# Designing a nanobody against an actinomycete monooxygenase

The site on this monooxygenase from Actinomycetes poses a mixed chemical problem. Its largely helical surface sets tyrosine, proline and isoleucine among polar and charged side chains, so a binder must cover nonpolar groups while leaving their neighbours hydrogen-bonding partners.

Target sequence: MLGLTVRWSLADAADGVEDRLATYVAETSHARFTGMAGLRFKIWRMVRGEWFEGCYVFATDEARAEFERTFTEGADTSPGSQIIGSSPILIEACDIVAVAEGWDGFAATPRC

Starting nanobody: EVQLVESGGGLVQAGGSLRLSCVASGITVEKSFLAWYRQPPGNERDWVATIYRDMTFYADSVKGRFTVSRDNAKNTLYLQMNSLEPEDTATYYCWDIENRIWGQGTLVTVSS

Predicted complex (target, then binder):
């Protein structure tokens, strides 16, 4: 399994949590994962007021498993959990059936 | 290599105050996700407080009594503890969340 999904609920989070998460991603988390060994790519996803999610695609099952183990051990105190005020509601390994790249390609470090 | 060194622990009367310090090397406290934990005698380590950029977070048991802060020039993390209670007796550790590095700890004893 090369995929990992980590999701938090935002339903009970304090006002402004979405902007604080976006700031954390832009200032710290994006740099941490850019160029990370064993990772093909990561997408941070959100529906405001509902959920925040990290979606990972790893190069090998071993890299995915090691990351998942390490994240799960510290999940309750992870940066996302601290900013949101609650632990993840989902930590799920999955198969990556396919990845397609469209004509516009992938920009390695897009900024909002 | 990341190192964290706590100091400032000691014996204090109930209702008193104490400030703990954590001097960091190998990281910049200004840009780091840092926390204080405590381990009461015979118990597990409990989360106390976290600081990241302009964000601070506190366990319910210490809100309003403890303040986490940092001095970027000294690369030092602080925990100001006011209105101390005997239940605050513990070894206090600083923790680098992302690097997963503990300090050695400093003992705080609050006498009744």
């Amino acid at each position: 399994m090369l995929g990992l999904t980590v999701r938090w609920s935002l339903a009970d989070a304090a006002d402004g949590v979405e902007d604080r998460l976006a700031t954390y991603v832009a200032e710290t988390s994006h740099a941490r994962f850019t160029g990370m060994a064993g990772l093909r790519f990561k997408i941070w996803r959100m529906v405001r007021g509902e959920w925040f999610e990290g979606c990972y695609v790893f190069a090998t099952d071993e890299a995915r498993a090691e990351f998942e183990r390490t994240f799960t051990e510290g999940a309750d105190t992870s940066p996302g959990s601290q900013i949101i005020g609650s632990s993840p509601i989902l930590i799920e390994a999955c198969d990556i059936v396919a990845v397609a790249e469209g004509w516009d390609g992938f920009a390695a470090t897009p900024r909002c | 290599e990341v190192q964290l060194v706590e100091s400032g622990g000691g014996l204090v009367q109930a209702g008193g105050s104490l400030r703990l310090s954590c001097v960091a090397s190998g990281i910049t406290v200004e840009k780091s996700f840092l926390a204080w934990y405590r381990q009461p005698p015979g118990n597990e380590r409990d989360w106390v407080a976290t600081i990241y950029r302009d964000m601070t977070f506190y366990a319910d048991s210490v809100k309003g009594r403890f303040t986490v802060s940092r001095d970027n020039a000294k690369n030092t993390l602080y925990l100001q503890m006011n209105s101390l209670e005997p239940e605050d007796t513990a070894t206090y550790y600083c923790w680098d969340i992302e690097n997963r590095i503990w300090g050695q700890g400093t003992l705080v004893t609050v006498s009744s």

All structures and outcomes here are computed predictions, and none is measured. Numbering runs sequentially along each chain, and residues belong to the nanobody unless marked as the target's. Each candidate is made from, and compared with, the template, meaning the best design so far.

1. Can p.Tyr52Gly/p.Arg53Thr out-bind the starting design? In CDR2, Tyr52 lies against target Tyr24 and Thr28, hydrogen-bonding to the latter, while Arg53 pairs with target Glu27. No, it is predicted to fall far short. No reliable pose emerges, plausibly because an aromatic surface and a salt bridge disappear together.

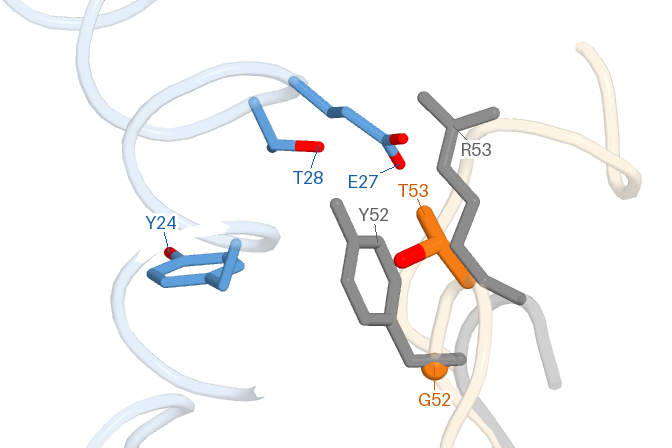
The p.Tyr52Gly/p.Arg53Thr candidate is overlaid on the template's pose, with old side chains gray, new ones orange, and target Tyr24, Glu27 and Thr28 blue. Dashes in these pictures mark polar contacts in a single prediction; the description keeps to bonds found in a majority of the models.

2. Does p.Phe57His/p.Glu98Asn do anything to binding? Phe57 in CDR2 covers target Gln82 and Ile83, and Glu98 in CDR3 hydrogen-bonds to target Tyr24. Yes, it greatly weakens predicted binding. The pose is uncertain; histidine may be too polar, or asparagine too short.

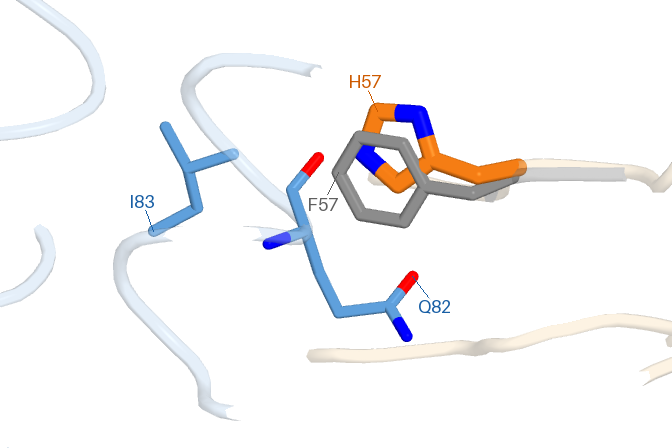
The p.Phe57His change is overlaid on the template's pose beside target Gln82 and Ile83.

3. Should p.Arg53Lys/p.Phe57Trp be avoided? Arg53 pairs with target Glu27, and Phe57 rests on target Gln82 and Ile83. No, it boosts predicted binding and becomes the template. Lys53 keeps the salt bridge, while Trp57 keeps the packing and adds a hydrogen bond to the backbone of target Gln82, although framework Trp47 loses touch with that residue. The new bond may explain the gain, but neither change is tested alone.

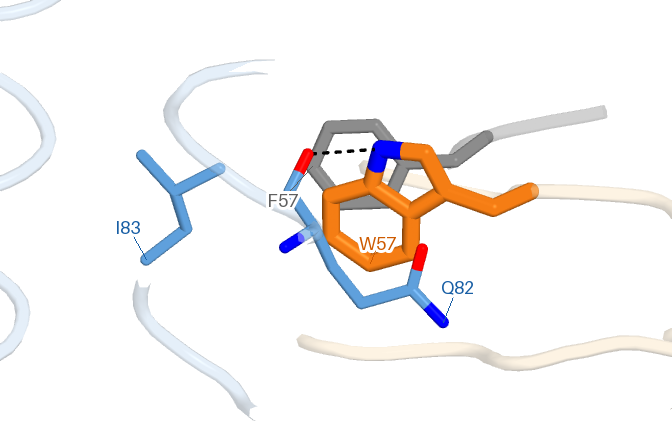
The p.Phe57Trp change is shown with target Gln82 and Ile83.

4. Can p.Glu98Trp/p.Arg100Gln out-bind the template? Glu98 now bonds to target Tyr24 and forms a salt bridge with target Arg32. Arg100, also in CDR3, sits near that same positive charge and bonds to the backbone of target Thr70. No, predicted binding falls sharply. With no dependable pose, one can only suspect that a bulky ring suits Glu98's polar surroundings poorly.

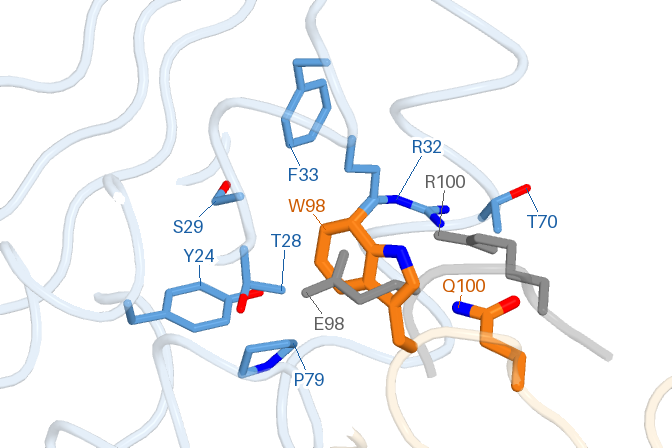
The p.Glu98Trp/p.Arg100Gln changes appear near target Tyr24, Arg32 and Thr70.

5. Does p.Trp57Asn/p.Glu98Trp affect binding? Trp57 covers target Gln82 and Ile83, and Glu98 engages target Tyr24 and Arg32. Yes, modelled binding weakens. Asn57 hydrogen-bonds to target Gln82 but loses the packing, while Trp98 leans on target Arg32, Phe33 and Pro79 without glutamate's polar bonds. Either exchange could be costly.

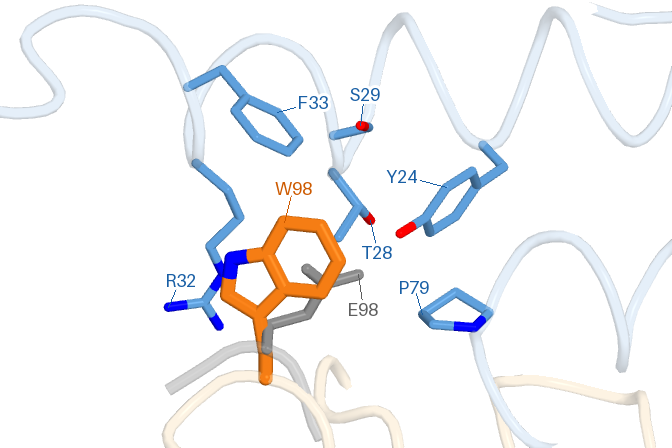
The p.Glu98Trp change appears among target Tyr24, Arg32, Phe33 and Pro79.

6. Should p.Thr28Asp/p.Lys31Ile/p.Arg100Gln be avoided? In CDR1, the nanobody's Thr28 has no stable contact and Lys31 only grazes target Thr28; Arg100 holds target Thr70, close to target Arg32. No, predicted binding improves, and all three changes carry forward. The backbone of Ile31 bonds to target Thr28, while Gln100 merely brushes target Arg32 and Thr70. The new bond, relief of charge repulsion, or both may help.

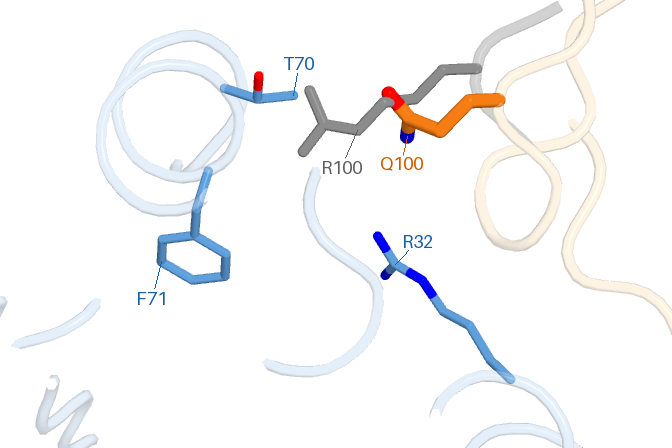
The p.Arg100Gln change is shown with target Arg32, Thr70 and Phe71.

7. Can p.Phe33Tyr/p.Tyr52Leu/p.Met55Ser beat the template? Phe33 in CDR1 meets target Tyr24, Pro79 and Ile83, Tyr52 meets target Tyr24 and Thr28, and Met55 in CDR2 lies along target Arg20. No, it is predicted to fall far short. No convincing pose remains, perhaps because three packing surfaces are altered at once.

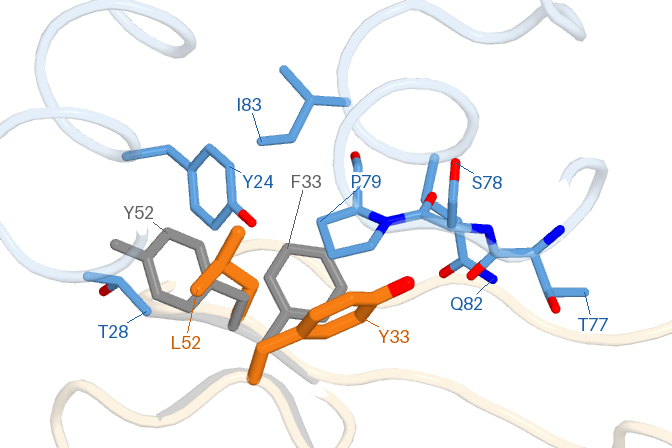
The p.Phe33Tyr/p.Tyr52Leu changes are overlaid on the template's pose near target Tyr24, Thr28, Pro79 and Ile83.

8. Does p.Val29Ile/p.Ile97Thr do anything to binding? Val29 in CDR1 has no lasting contact, and Ile97 in CDR3 rests on target Pro79. Yes, it strengthens predicted binding, and both changes are kept. Ile29 still has no steady partner and Thr97 still meets target Pro79, so the contacts do not explain the gain.

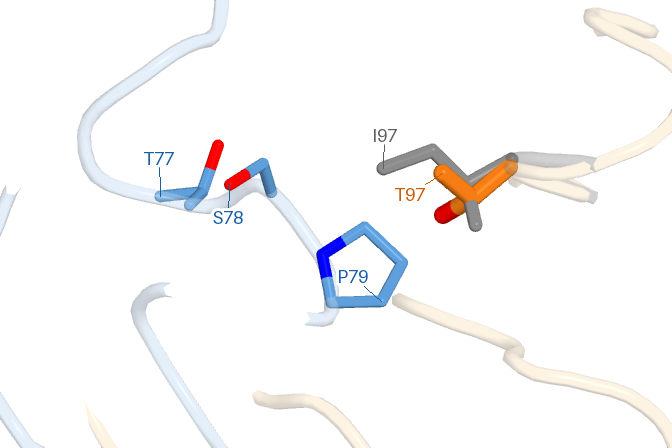
The p.Ile97Thr change appears beside target Thr77, Ser78 and Pro79.

9. Should p.Phe33Tyr/p.Gln100Ala be avoided? Phe33 now nestles among target Tyr24, Pro79, Gln82 and Ile83, while Gln100 skims target Arg32 and Thr70. Yes, predicted binding drops. Tyr33 gains a hydrogen bond to target Gln82 but loses target Ile83, and Ala100 has no stable contact. The hydroxyl may disturb the ring's fit, though alanine could share the blame.

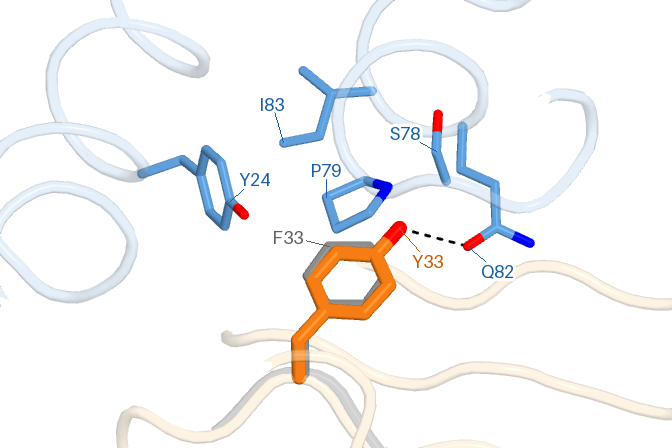
The p.Phe33Tyr change is shown with target Tyr24, Pro79, Gln82 and Ile83.

10. Can p.Phe33Val out-bind the template? Phe33 spans target Tyr24, Pro79, Gln82 and Ile83. No, it is predicted to fall short. Val33 reaches only the first two, and Tyr52 loses its hold on target Thr28. Since this change stands alone, it suggests that a nonpolar side chain also needs enough size here.

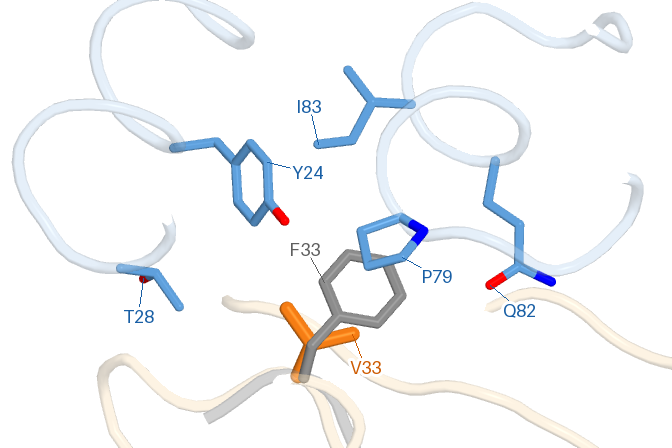
The p.Phe33Val change appears among target Tyr24, Thr28, Pro79, Gln82 and Ile83.

11. Does p.Ile31Leu/p.Tyr52Phe/p.Glu98Thr alter binding? Ile31 and Tyr52 both bond to target Thr28, and Glu98 engages target Tyr24, Thr28 and Arg32. Yes, computed binding weakens. Leu31 preserves the backbone bond, but Phe52 retains only target Tyr24, Thr98 makes only glancing contact, and framework Tyr37 loses its bond to target Thr77. The missing polar contacts are the likely cost.

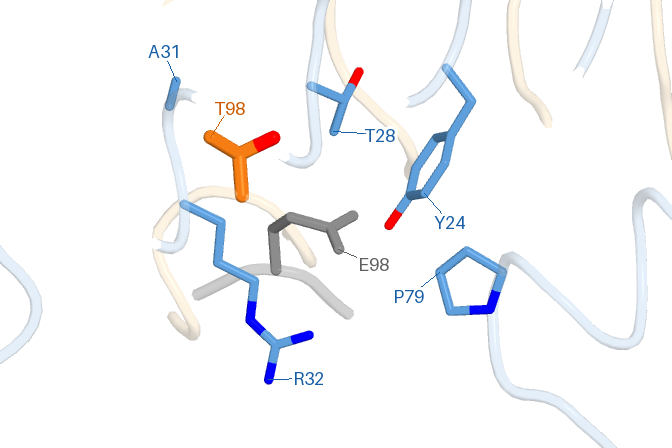
The p.Glu98Thr change is shown with target Tyr24, Thr28, Ala31 and Arg32.

12. Should p.Ile31Ala/p.Phe33Asp/p.Glu98Met be avoided? Ile31 bonds to target Thr28, Phe33 covers the patch around target Pro79, and Glu98 links target Tyr24 and Arg32. Yes, predicted binding drops steeply. There is no trustworthy pose; placing a charge against a largely nonpolar patch is one plausible cause.

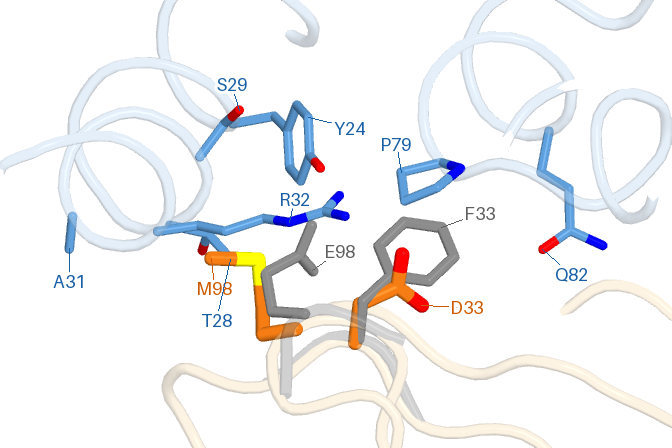
The p.Phe33Asp/p.Glu98Met changes are overlaid on the template's pose near target Tyr24, Arg32, Pro79 and Gln82.

13. Can p.Asn99Asp out-bind the template? Asn99 in CDR3 has no steady partner on the target. No, the prediction is roughly a tie, and the template stays. Asp99 finds no partner either, which probably explains why its charge matters little.

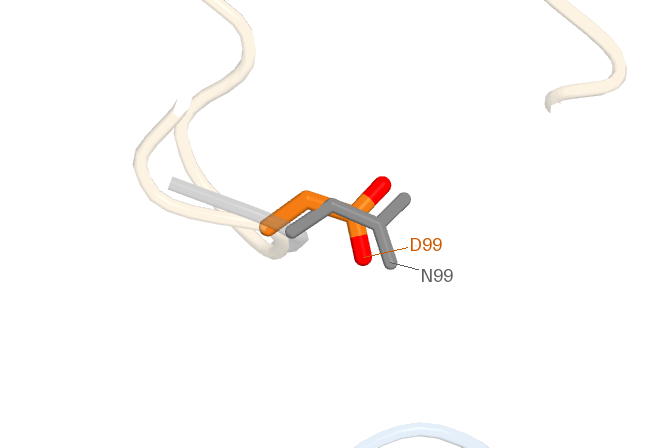
The p.Asn99Asp change is shown with no target residue close enough to draw.

14. Does p.Phe33Met do anything to binding? Phe33 lies against target Tyr24, Pro79, Gln82 and Ile83. Yes, it weakens predicted binding. Met33 keeps these contacts except target Gln82, against which framework Thr50 also stops packing. A flexible chain seems to fill this space less well than a flat ring.

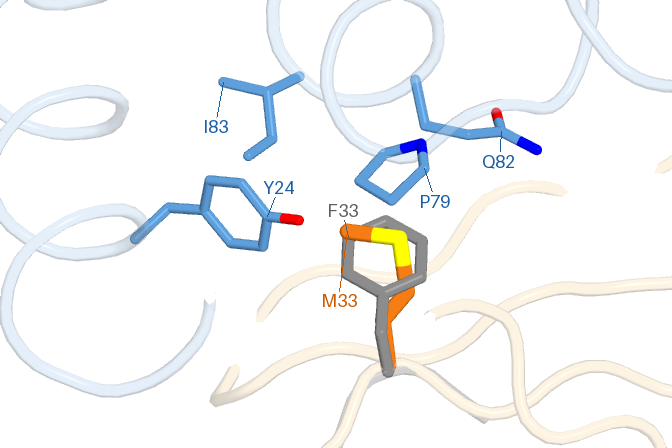
The p.Phe33Met change appears among target Tyr24, Pro79, Gln82 and Ile83.

15. Should p.Phe33Asn/p.Tyr52Ile be avoided? Both original rings touch target Tyr24, with Phe33 extending to target Ile83 and Tyr52 to target Thr28. Yes, modelled binding drops a long way. The pose is unresolved, plausibly because neither replacement offers an aromatic face.

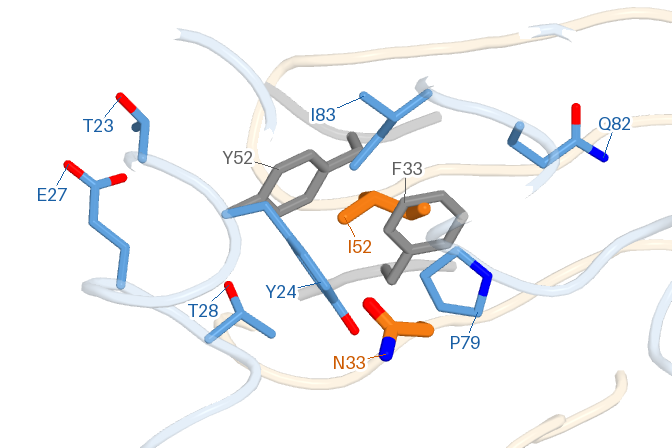
The p.Phe33Asn/p.Tyr52Ile changes appear near target Tyr24, Thr28, Pro79 and Ile83.

16. Can p.Thr50Ser out-bind the template? Thr50, at the start of CDR2, both presses against and hydrogen-bonds to target Gln82. Yes, it is predicted to, and it becomes the template. Ser50 keeps the bond without the packing, and Glu98 loses its salt bridge to target Arg32. Removing a methyl group may ease crowding, but the contacts show no clear reason for the gain.

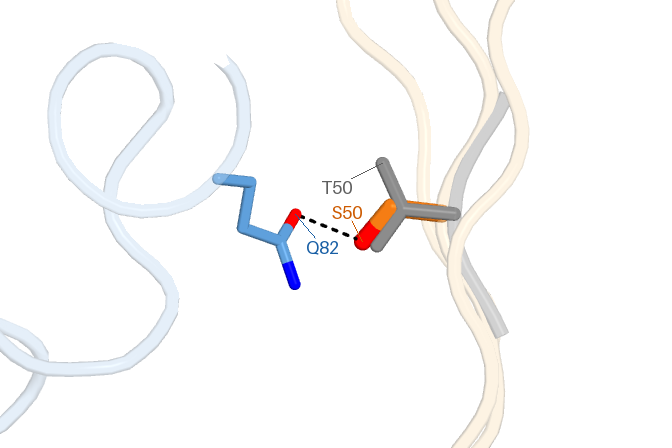
The p.Thr50Ser change is shown beside target Gln82.

17. Does p.Tyr52Gly/p.Trp57Phe affect binding? Tyr52 engages target Tyr24 and Thr28, while Trp57 covers target Gln82 and Ile83 and bonds to the former's backbone. Yes, it greatly weakens predicted binding. Gly52 makes no stable contact, and Phe57 keeps the packing without the bond. Losing the tyrosine probably matters most, though it is not isolated.

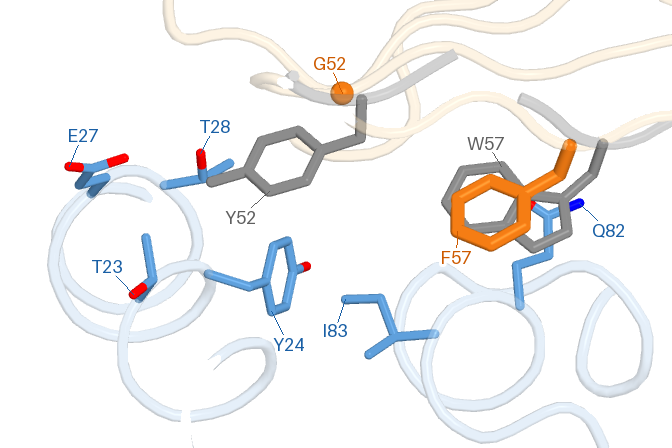
The p.Tyr52Gly/p.Trp57Phe changes appear near target Tyr24, Thr28, Gln82 and Ile83.

The best design is candidate 16, which has a confidently modelled interface and is predicted to bind far better than the start. It carries p.Thr28Asp/p.Val29Ile/p.Lys31Ile/p.Thr50Ser/p.Arg53Lys/p.Phe57Trp/p.Ile97Thr/p.Arg100Gln.

Final nanobody: EVQLVESGGGLVQAGGSLRLSCVASGIDIEISFLAWYRQPPGNERDWVASIYKDMTWYADSVKGRFTVSRDNAKNTLYLQMNSLEPEDTATYYCWDTENQIWGQGTLVTVSS

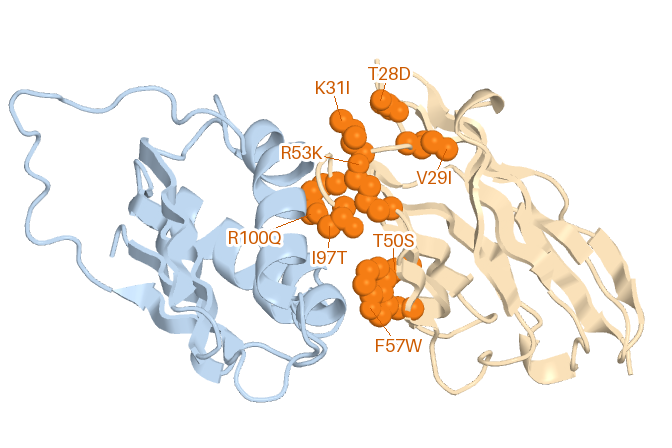
The final complex shows the target in pale blue and the nanobody in pale orange, with side chains that differ from the start as orange spheres.

For this target, the predictions favour an aromatic core edged with hydrogen bonds. Phenylalanine at 33 covers target Tyr24, Pro79, Gln82 and Ile83, and outperforms valine and methionine in direct comparisons. Tyr52 and Trp57 each combine a ring with a hydrogen bond, to target Thr28 and the backbone of target Gln82 respectively, though their support comes from combined changes.

Around that core, the favoured design has a small hydroxyl side chain at 50 for target Gln82, a positive charge at 53 for target Glu27, and glutamate at 98 for target Tyr24; the salt bridge to target Arg32 appears dispensable. Neutral glutamine at 100 may suit that arginine's neighbourhood better than another positive charge. The predictions argue against shrinking position 33 or making it polar, and every candidate that replaces Tyr52, Trp57 or Glu98 is expected to bind less well.